The target was ferrous iron transport protein A from Curtobacterium.

Target sequence: MTDPDLPTTGPSQAALARARALAALDGAELGDRLVVRAHDGDGARDALGELTDRTADTVTIATRRGPVTVRRSDVVAAKPVPPPPPRRARRSEVEPSS

Starting nanobody, numbered sequentially like the target: QVQLQESGGGLVQAGGSLRLSCAASAATVSLLYMGWYRQAPGKERAAAAAASVGGNTYAADSVKGRFTISRDNAKNTVYLQMNSLKPEDTAVYYCAATPRSPFRRAYWGQGTQVTVSS

In silico complex, binder last:
Amino acid sequence: MTDPDLPTTGPSQAALARARALAALDGAELGDRLVVRAHDGDGARDALGELTDRTADTVTIATRRGPVTVRRSDVVAAKPVPPPPPRRARRSEVEPSS
Amino acid sequence: QVQLQESGGGLVQAGGSLRLSCAASAATVSLLYMGWYRQAPGKERAAAAAASVGGNTYAADSVKGRFTISRDNAKNTVYLQMNSLKPEDTAVYYCAATPRSPFRRAYWGQGTQVTVSS
């Protein structure tokens, strides 16, 4: 047995990632752009867009396909995302009013 | 099936006001996350304002203080009051509704044009 002495007293890597994600969501202001990964029946899905609401149990992200509500209990990961680059030279169709 | 019908768009001078309405059928608006998106020419559709089920509201920074979302549960309708309109508010405005279940598709109205002339 070559690895019997791994530390066992700390939280798991997944638990730490989830805790960091929830802290990022709680620290964000409404309007901040984030990506949130959360469990959804068949696996995990990402919601990318502006944070438009949060409650004790949920957050809501304004994605390009519409608003998406995510339960905090389902969150796997989350992080801030910078505003879309001003790639206007390419087709800047986006108004960052969302 | 949930259906959303927007109304109240039109042409208005800069500095003016409009009130958009979104009437719902086959669903109760008080049980849905309701929002207004807008799409200016050549731009992606983006959220302008939203109302949570619990009564909290959101407005994008570009419209904060000028746009106010509200509900009229008796009429099963959500409103967007738009004041101090600017030419950059010119867009098609869409009502969107999302069930509370995670990752469910939003329902959309067909849109109403708002044109703000200077």

Every structure here was computed, and every verdict on binding comes from assessing those predicted interfaces, not from measurement.

The first step substituted R100A and P102S in the nanobody's CDR3, and the design ranked higher. The starting sequence could not be placed reliably on the target. Now the backbone of A100 hydrogen-bonded to target R71, while S102 bonded to the backbone of target R71 and to D74. Removing a positive charge near an arginine may have helped, as may replacing a rigid proline with a hydrogen-bond donor. The pair became the template, the design on which further substitutions were made.

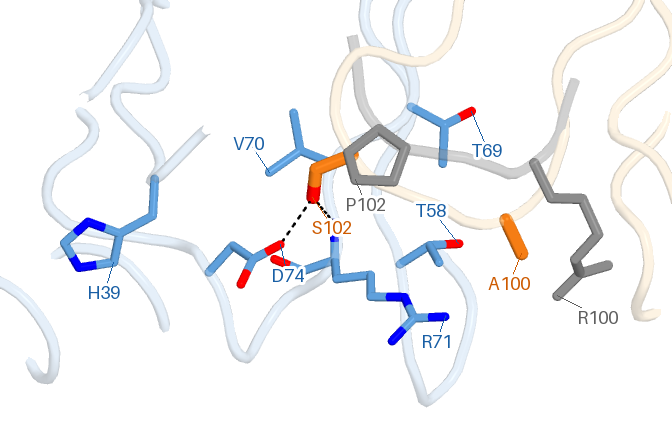
R100A and P102S near target R71 and D74, with old side chains in gray, new ones in orange and target residues in blue. These views use one predicted model apiece and draw its polar contacts as dashes; only those that persist from model to model count as bonds in the text.

Next came T98I in CDR3, which gave a poorer predicted binder. T98 had rested against target P67, whereas the isoleucine variant had no dependable placement. A hydrophobic side chain might be expected to suit a proline, so the old contact did not explain the loss.

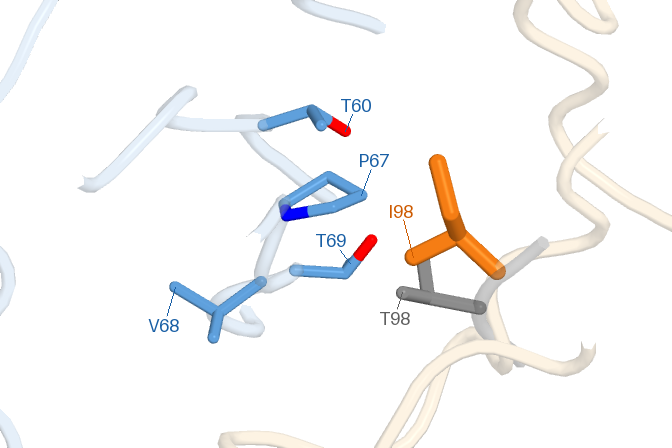
T98I beside target P67, V68 and T69.

With A50N in CDR2 and S101N in CDR3, the modelled interface deteriorated sharply. A50 had made no consistent contact, but S101 had hydrogen-bonded to target R71. Both substitutions added polar bulk, and the model no longer settled on a binding arrangement. Either could have been responsible.

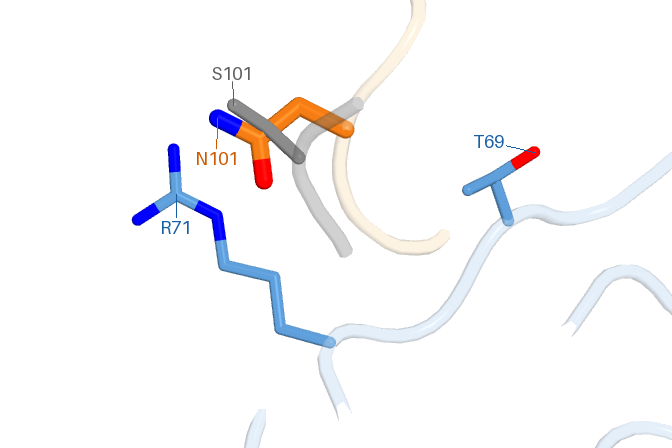
S101N with target T69 and R71.

F103G in CDR3 raised the predicted affinity. The phenylalanine had lain against target A38, D40, R45, V68 and V70, and glycine gave all that up, keeping only the backbone-to-backbone hydrogen bond with target T69. The nanobody shifted, bringing S102 against target R71 and A106 against target G66, while S52 lost its bond to target D53, and A100 and S101 lost theirs to R71. Glycine's flexibility may have let the loop sit more comfortably. It was carried forward.

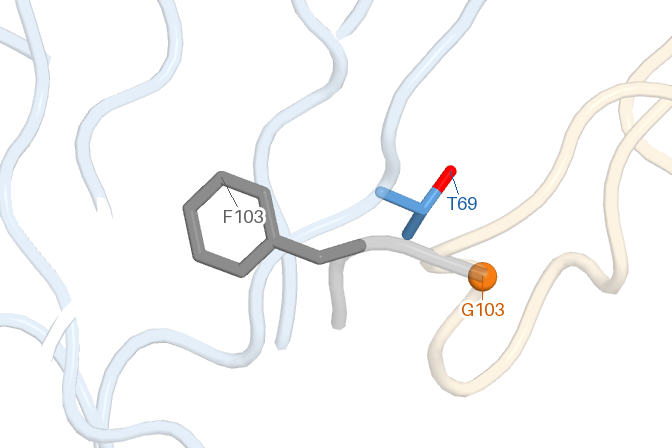
F103G beside target T69, with the old binder laid onto the new pose.

Combining Y33T in CDR1 with S101D and S102L in CDR3 made the design far less likely to bind, by the model. Y33 had hydrogen-bonded to target T52 and covered D53, T60 and P67. S102 had leaned on target R71, which S101 only grazed. No trustworthy complex emerged, and although losing the well-connected tyrosine was a plausible cause, its share could not be separated.

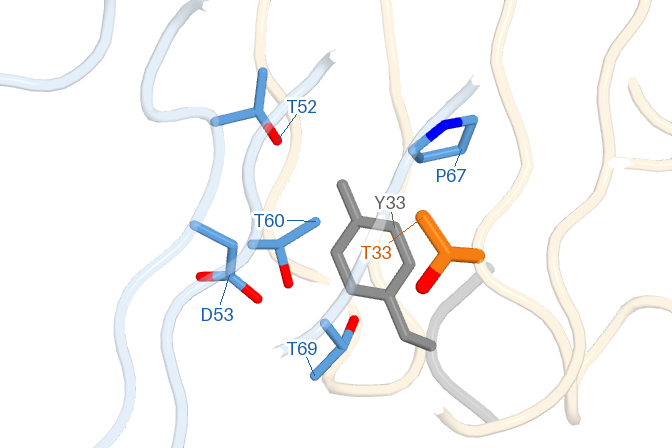
Y33T among target T52, D53, T60 and P67.

T98I, tried on the template that now carried G103, ranked lower. Isoleucine kept the contact with target P67 and reached V68. Elsewhere, S52 met target D53, but A106 left target G66. A wider contact at one position was not enough to improve the whole interface.

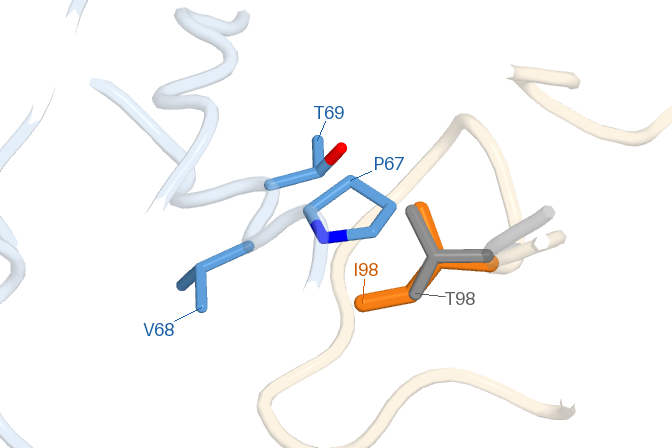
T98I against target P67, V68 and T69.

Y33D alone produced a much poorer predicted binder, which the model could not position with confidence. The substitution removed the ring that had spanned target T52, D53, T60 and P67. It also introduced a negative charge where the tyrosine had touched target D53, so repulsion may have compounded the loss.

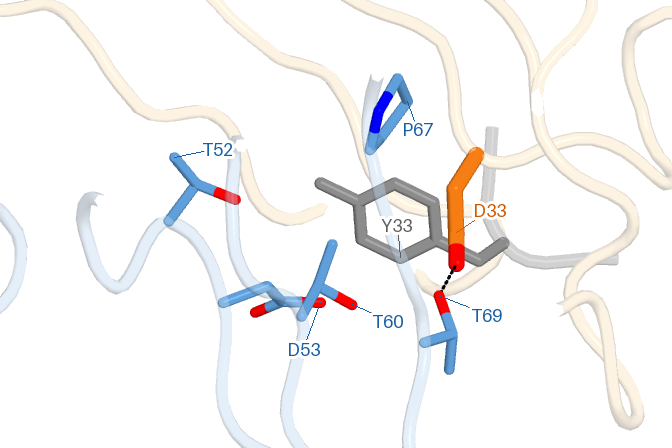
Y33D near target T52, D53 and T60.

The next step joined T28S, L32Y and Y33N in CDR1 to T98D in CDR3, and predicted affinity was lower. Nanobody positions 28 and 32 made no lasting contact before or after. N33 exchanged the tyrosine's contacts for a hydrogen bond to target T69, and D98 bonded to the same threonine while staying against P67. The nanobody moved, and S52 reached target D53, but framework Y37 lost its hold on target T63 and G66, and S102 left target R71. The new polar contacts apparently did not repay those losses.

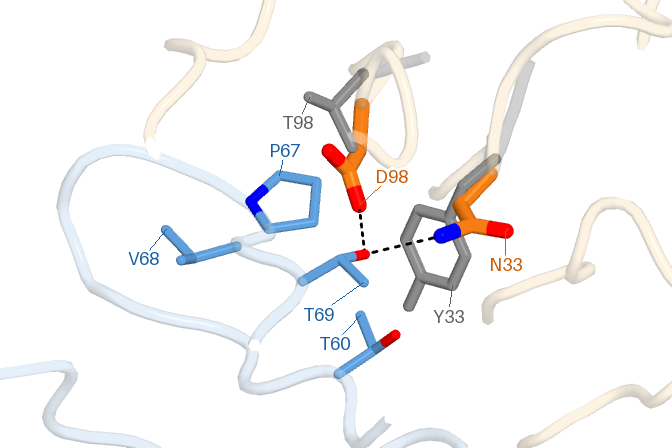
Y33N and T98D near target T60, P67 and T69, with the old binder laid onto the new pose.

Y33R, together with N56G and Y58H in CDR2, ranked far lower. Besides the contacts of Y33, the template had Y58 lying against target L30, G31 and T52, and N56 just brushing target D53 and R54. The variant's placement was uncertain. Replacing both tyrosines may have removed too much of the surface that fitted this side of the target.

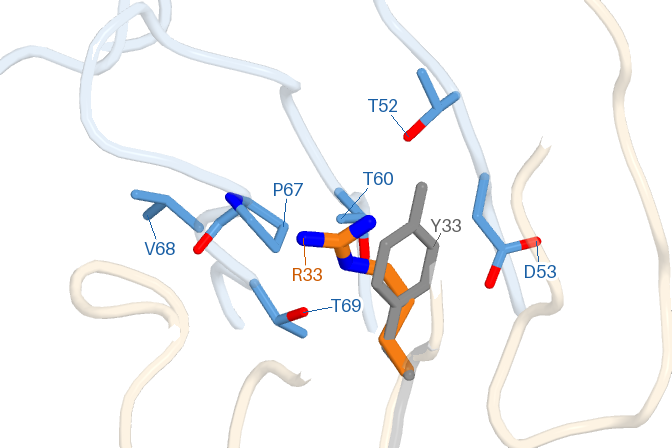
Y33R near target T52, D53 and T60, with the variant laid onto the earlier design's pose.

Pairing T98I with R104F in CDR3 left the ranking about level. I98 touched target P67, as threonine had. R104 had contacted only target D40, while F104 spread over D40, R45, V68 and V70, much of the patch once covered by F103. Since T98I alone had ranked lower on this template, the phenylalanine appeared to compensate for it. The template stayed unchanged.

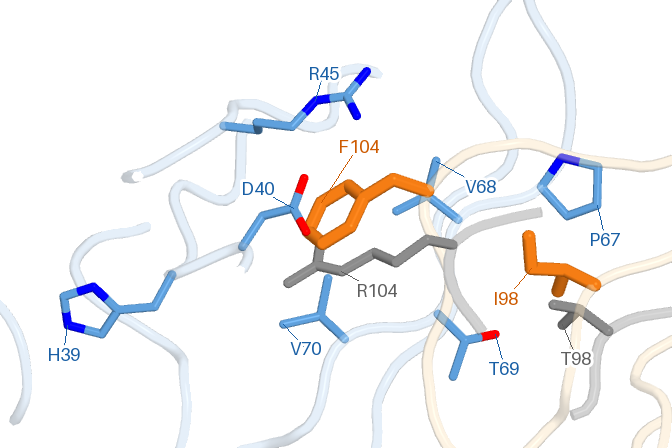
R104F and T98I with target D40, R45, P67, V68 and V70.

After A100P in CDR3, the modelled interface deteriorated severely, leaving no reliable complex. A100 had only skimmed target T58 and T69, so lost side-chain contact explained little. A second proline directly after the nanobody's P99 may have restricted the loop's shape too much.

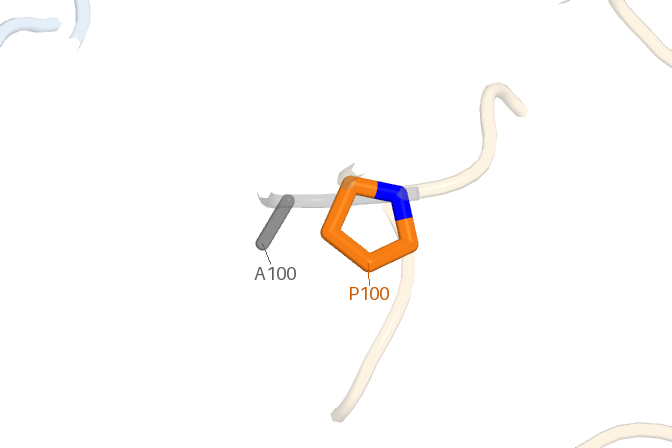
A100P, with no target residue close enough to be drawn.

T98W made binding much less likely, by the model. The small threonine had fitted against target P67, but with tryptophan the model found no convincing arrangement. The large indole ring probably needed more room than this position offered.

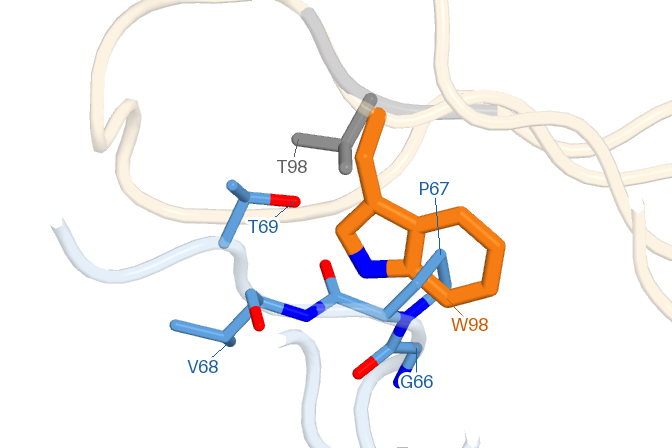
T98W near target G66, P67, V68 and T69, with the variant laid onto the earlier design's pose.

A step combining Y33N, G54N in CDR2 and R104F yielded a better predicted binder. N33 gave up the tyrosine's bond to target T52, but hydrogen-bonded to T60 and T69 and nestled against T60. Its neutral amide could both donate to and accept from these hydroxyls. N54 came lightly against target T55, where glycine had made no regular contact. F104 extended beyond target D40 to A38, R45, V68 and V70, a good match for a ring that can cover valines and the aliphatic stem of an arginine. In addition, A50 met target T52 and S52 bonded to target D53. No single substitution could take the credit, and all three entered the template.

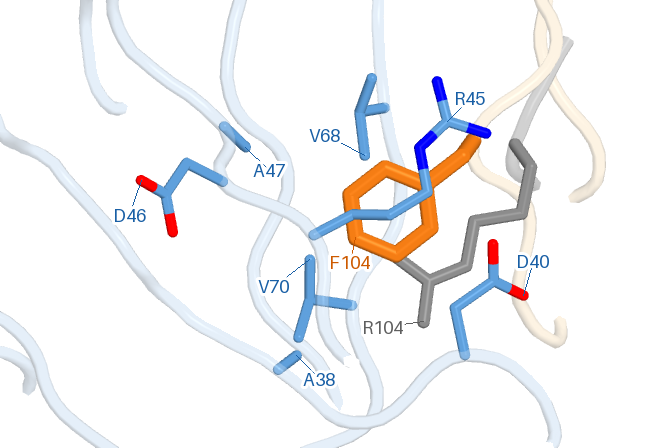
R104F among target A38, D40, R45, V68 and V70.

The modelled interface improved with A106Y in CDR3. Alanine had touched target G66 and P67, and tyrosine extended this to R65 and V68. New hydrogen bonds also appeared, from T98 to the backbone of target P67 and from framework W108 to the backbone of target R65. The flat ring probably suited the exposed surface around the glycine and proline. Y106 was kept.

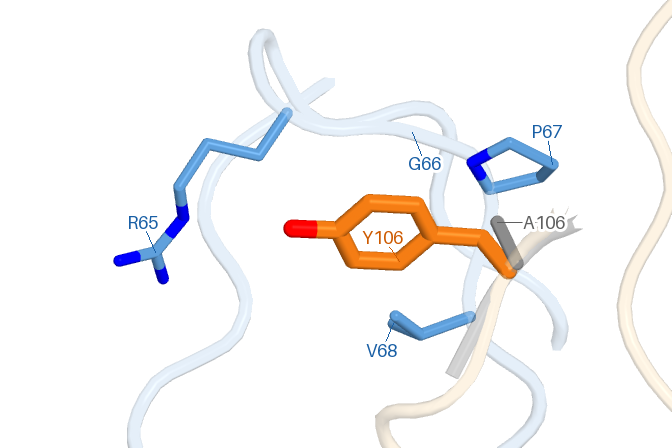
A106Y along target R65, G66, P67 and V68.

Predicted affinity fell steeply with S52P in CDR2 and S101V in CDR3, and the binding arrangement became uncertain. S52 had touched and hydrogen-bonded to target D53, while the backbone of S101 had bonded to target R71. Proline has no donor to offer an aspartate, and branched valine may have disturbed the CDR3 backbone, but their effects were not separated.

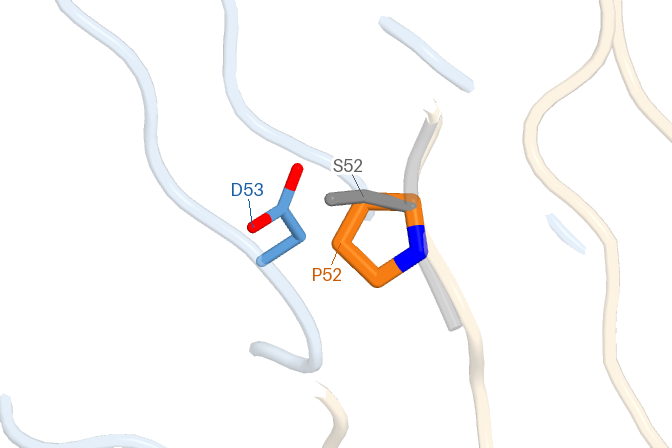
S52P beside target D53.

A97V and Y106N, both in CDR3, gave a similar predicted binder, so the template stood. Nanobody position 97 remained at the fringe of target P67. N106 covered less than tyrosine, keeping target G66 and P67, but hydrogen-bonded to the backbone of R65 and P67, while T98 and W108 lost their bonds there. In CDR2, N54 gained a bond to target D53, and N56 replaced Y58 against target L30. Polar contacts seemed able to stand in for the ring.

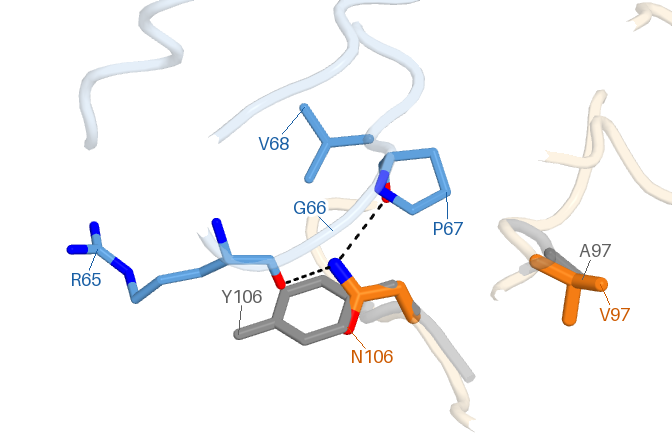
Y106N and A97V near target R65, G66 and P67.

On this template, T98I ranked far lower and could not be placed dependably. T98 had been lying against target P67 and V68 and hydrogen-bonding to the P67 backbone. Isoleucine lacks the hydroxyl and is larger, and it may have competed for space with the nanobody's Y106, which covered the same target residues.

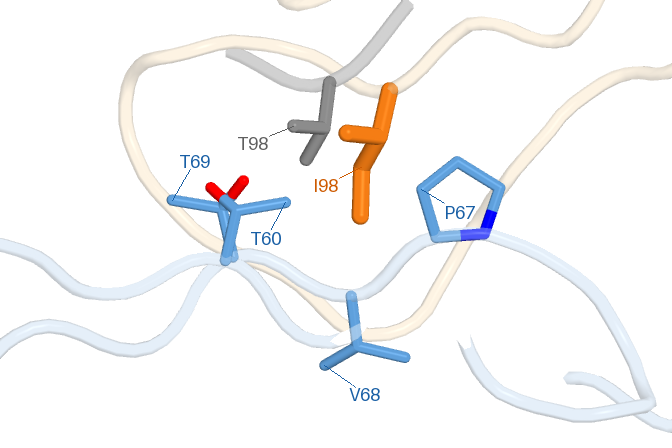
T98I with target T60, P67, V68 and T69.

With T28P, T98G and Y106A, predicted affinity was essentially unchanged, and the template was retained. Nanobody position 28 still made no regular contact. G98 lost the hydrogen bond and scarcely reached target P67, and A106 kept only target G66. Among other adjustments, Y37 settled against target T63 and N54 bonded to target D53, while N33 lost its bond to target T60. Such rearrangements may have balanced the losses, suggesting that neither T98 nor Y106 was indispensable.

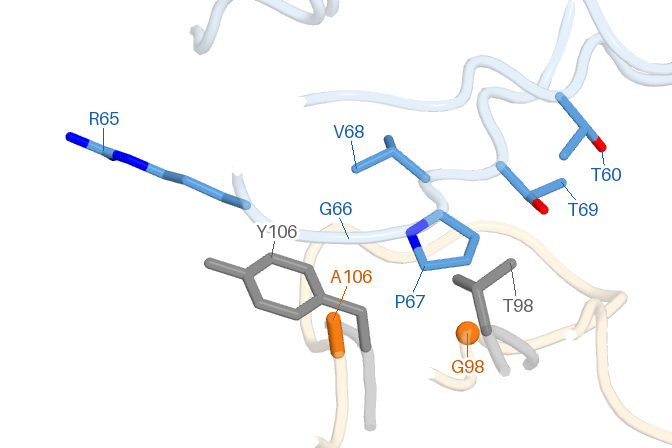
Y106A and T98G near target G66, P67 and V68.

T28S and V29I in CDR1, combined with T98I and Y106A, made the design more likely to bind, by the model. Neither CDR1 position touched the target consistently, before or after. I98 lacked the threonine's hydrogen bond but lay along target P67, V68 and T69, while A106 retained only G66 and P67. N54 bonded to target D53, N56 took over target L30 from Y58, and Y58 reached target E50. N33 lost its bond to target T69, and W108 its bond to target R65. Alanine may have left room for isoleucine, although T98I had also ranked lower beside A106 in earlier templates, so other differences must have mattered too. These substitutions were kept.

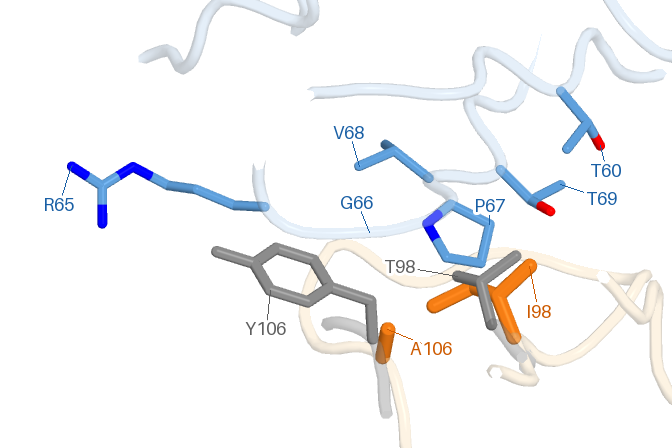
T98I and Y106A along target G66, P67, V68 and T69.

That design was the best overall. It had a confidently modelled interface and ranked far above the start, from which it differed by T28S, V29I, Y33N, G54N, T98I, R100A, P102S, F103G, R104F and A106 restored after a spell as tyrosine.

Final sequence: QVQLQESGGGLVQAGGSLRLSCAASAASISLLNMGWYRQAPGKERAAAAAASVNGNTYAADSVKGRFTISRDNAKNTVYLQMNSLKPEDTAVYYCAAIPASSGFRAYWGQGTQVTVSS

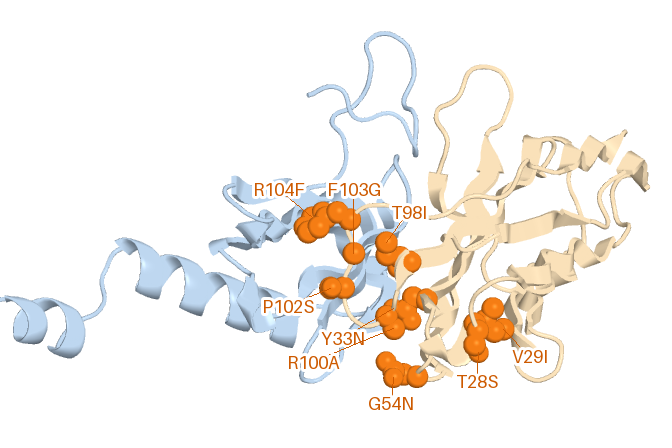
The whole final complex, with the target in pale blue, the binder in pale orange and side chains that differ from the start as orange spheres.

The predictions favored a binder whose CDR3 followed the target from G66 to R71. G103 made a backbone bond with target T69, as did P99, and a small polar S102 met target R71. An aromatic F104 covered target D40, R45, V68 and V70. Target G66 and P67 were enclosed by the nanobody's Y37, A96, I98, A106 and W108, with a salt bridge nearby between framework E44 and target R64. On the other side, the model favored neutral hydrogen-bonding groups: N33 for target T60, and S52, N54 and N56 for target D53. The ring of Y58 lay over target G31, E50 and T52.

The predictions argued against aspartate at binder position 33, tryptophan at 98 and proline at 100. Designs with threonine or arginine at 33, proline at 52 or a replacement for S101 also fared badly, though only in combinations. Position 106 accepted small, polar or aromatic side chains depending on the rest of the design, and isoleucine at 98 was favored only with the right accompanying substitutions.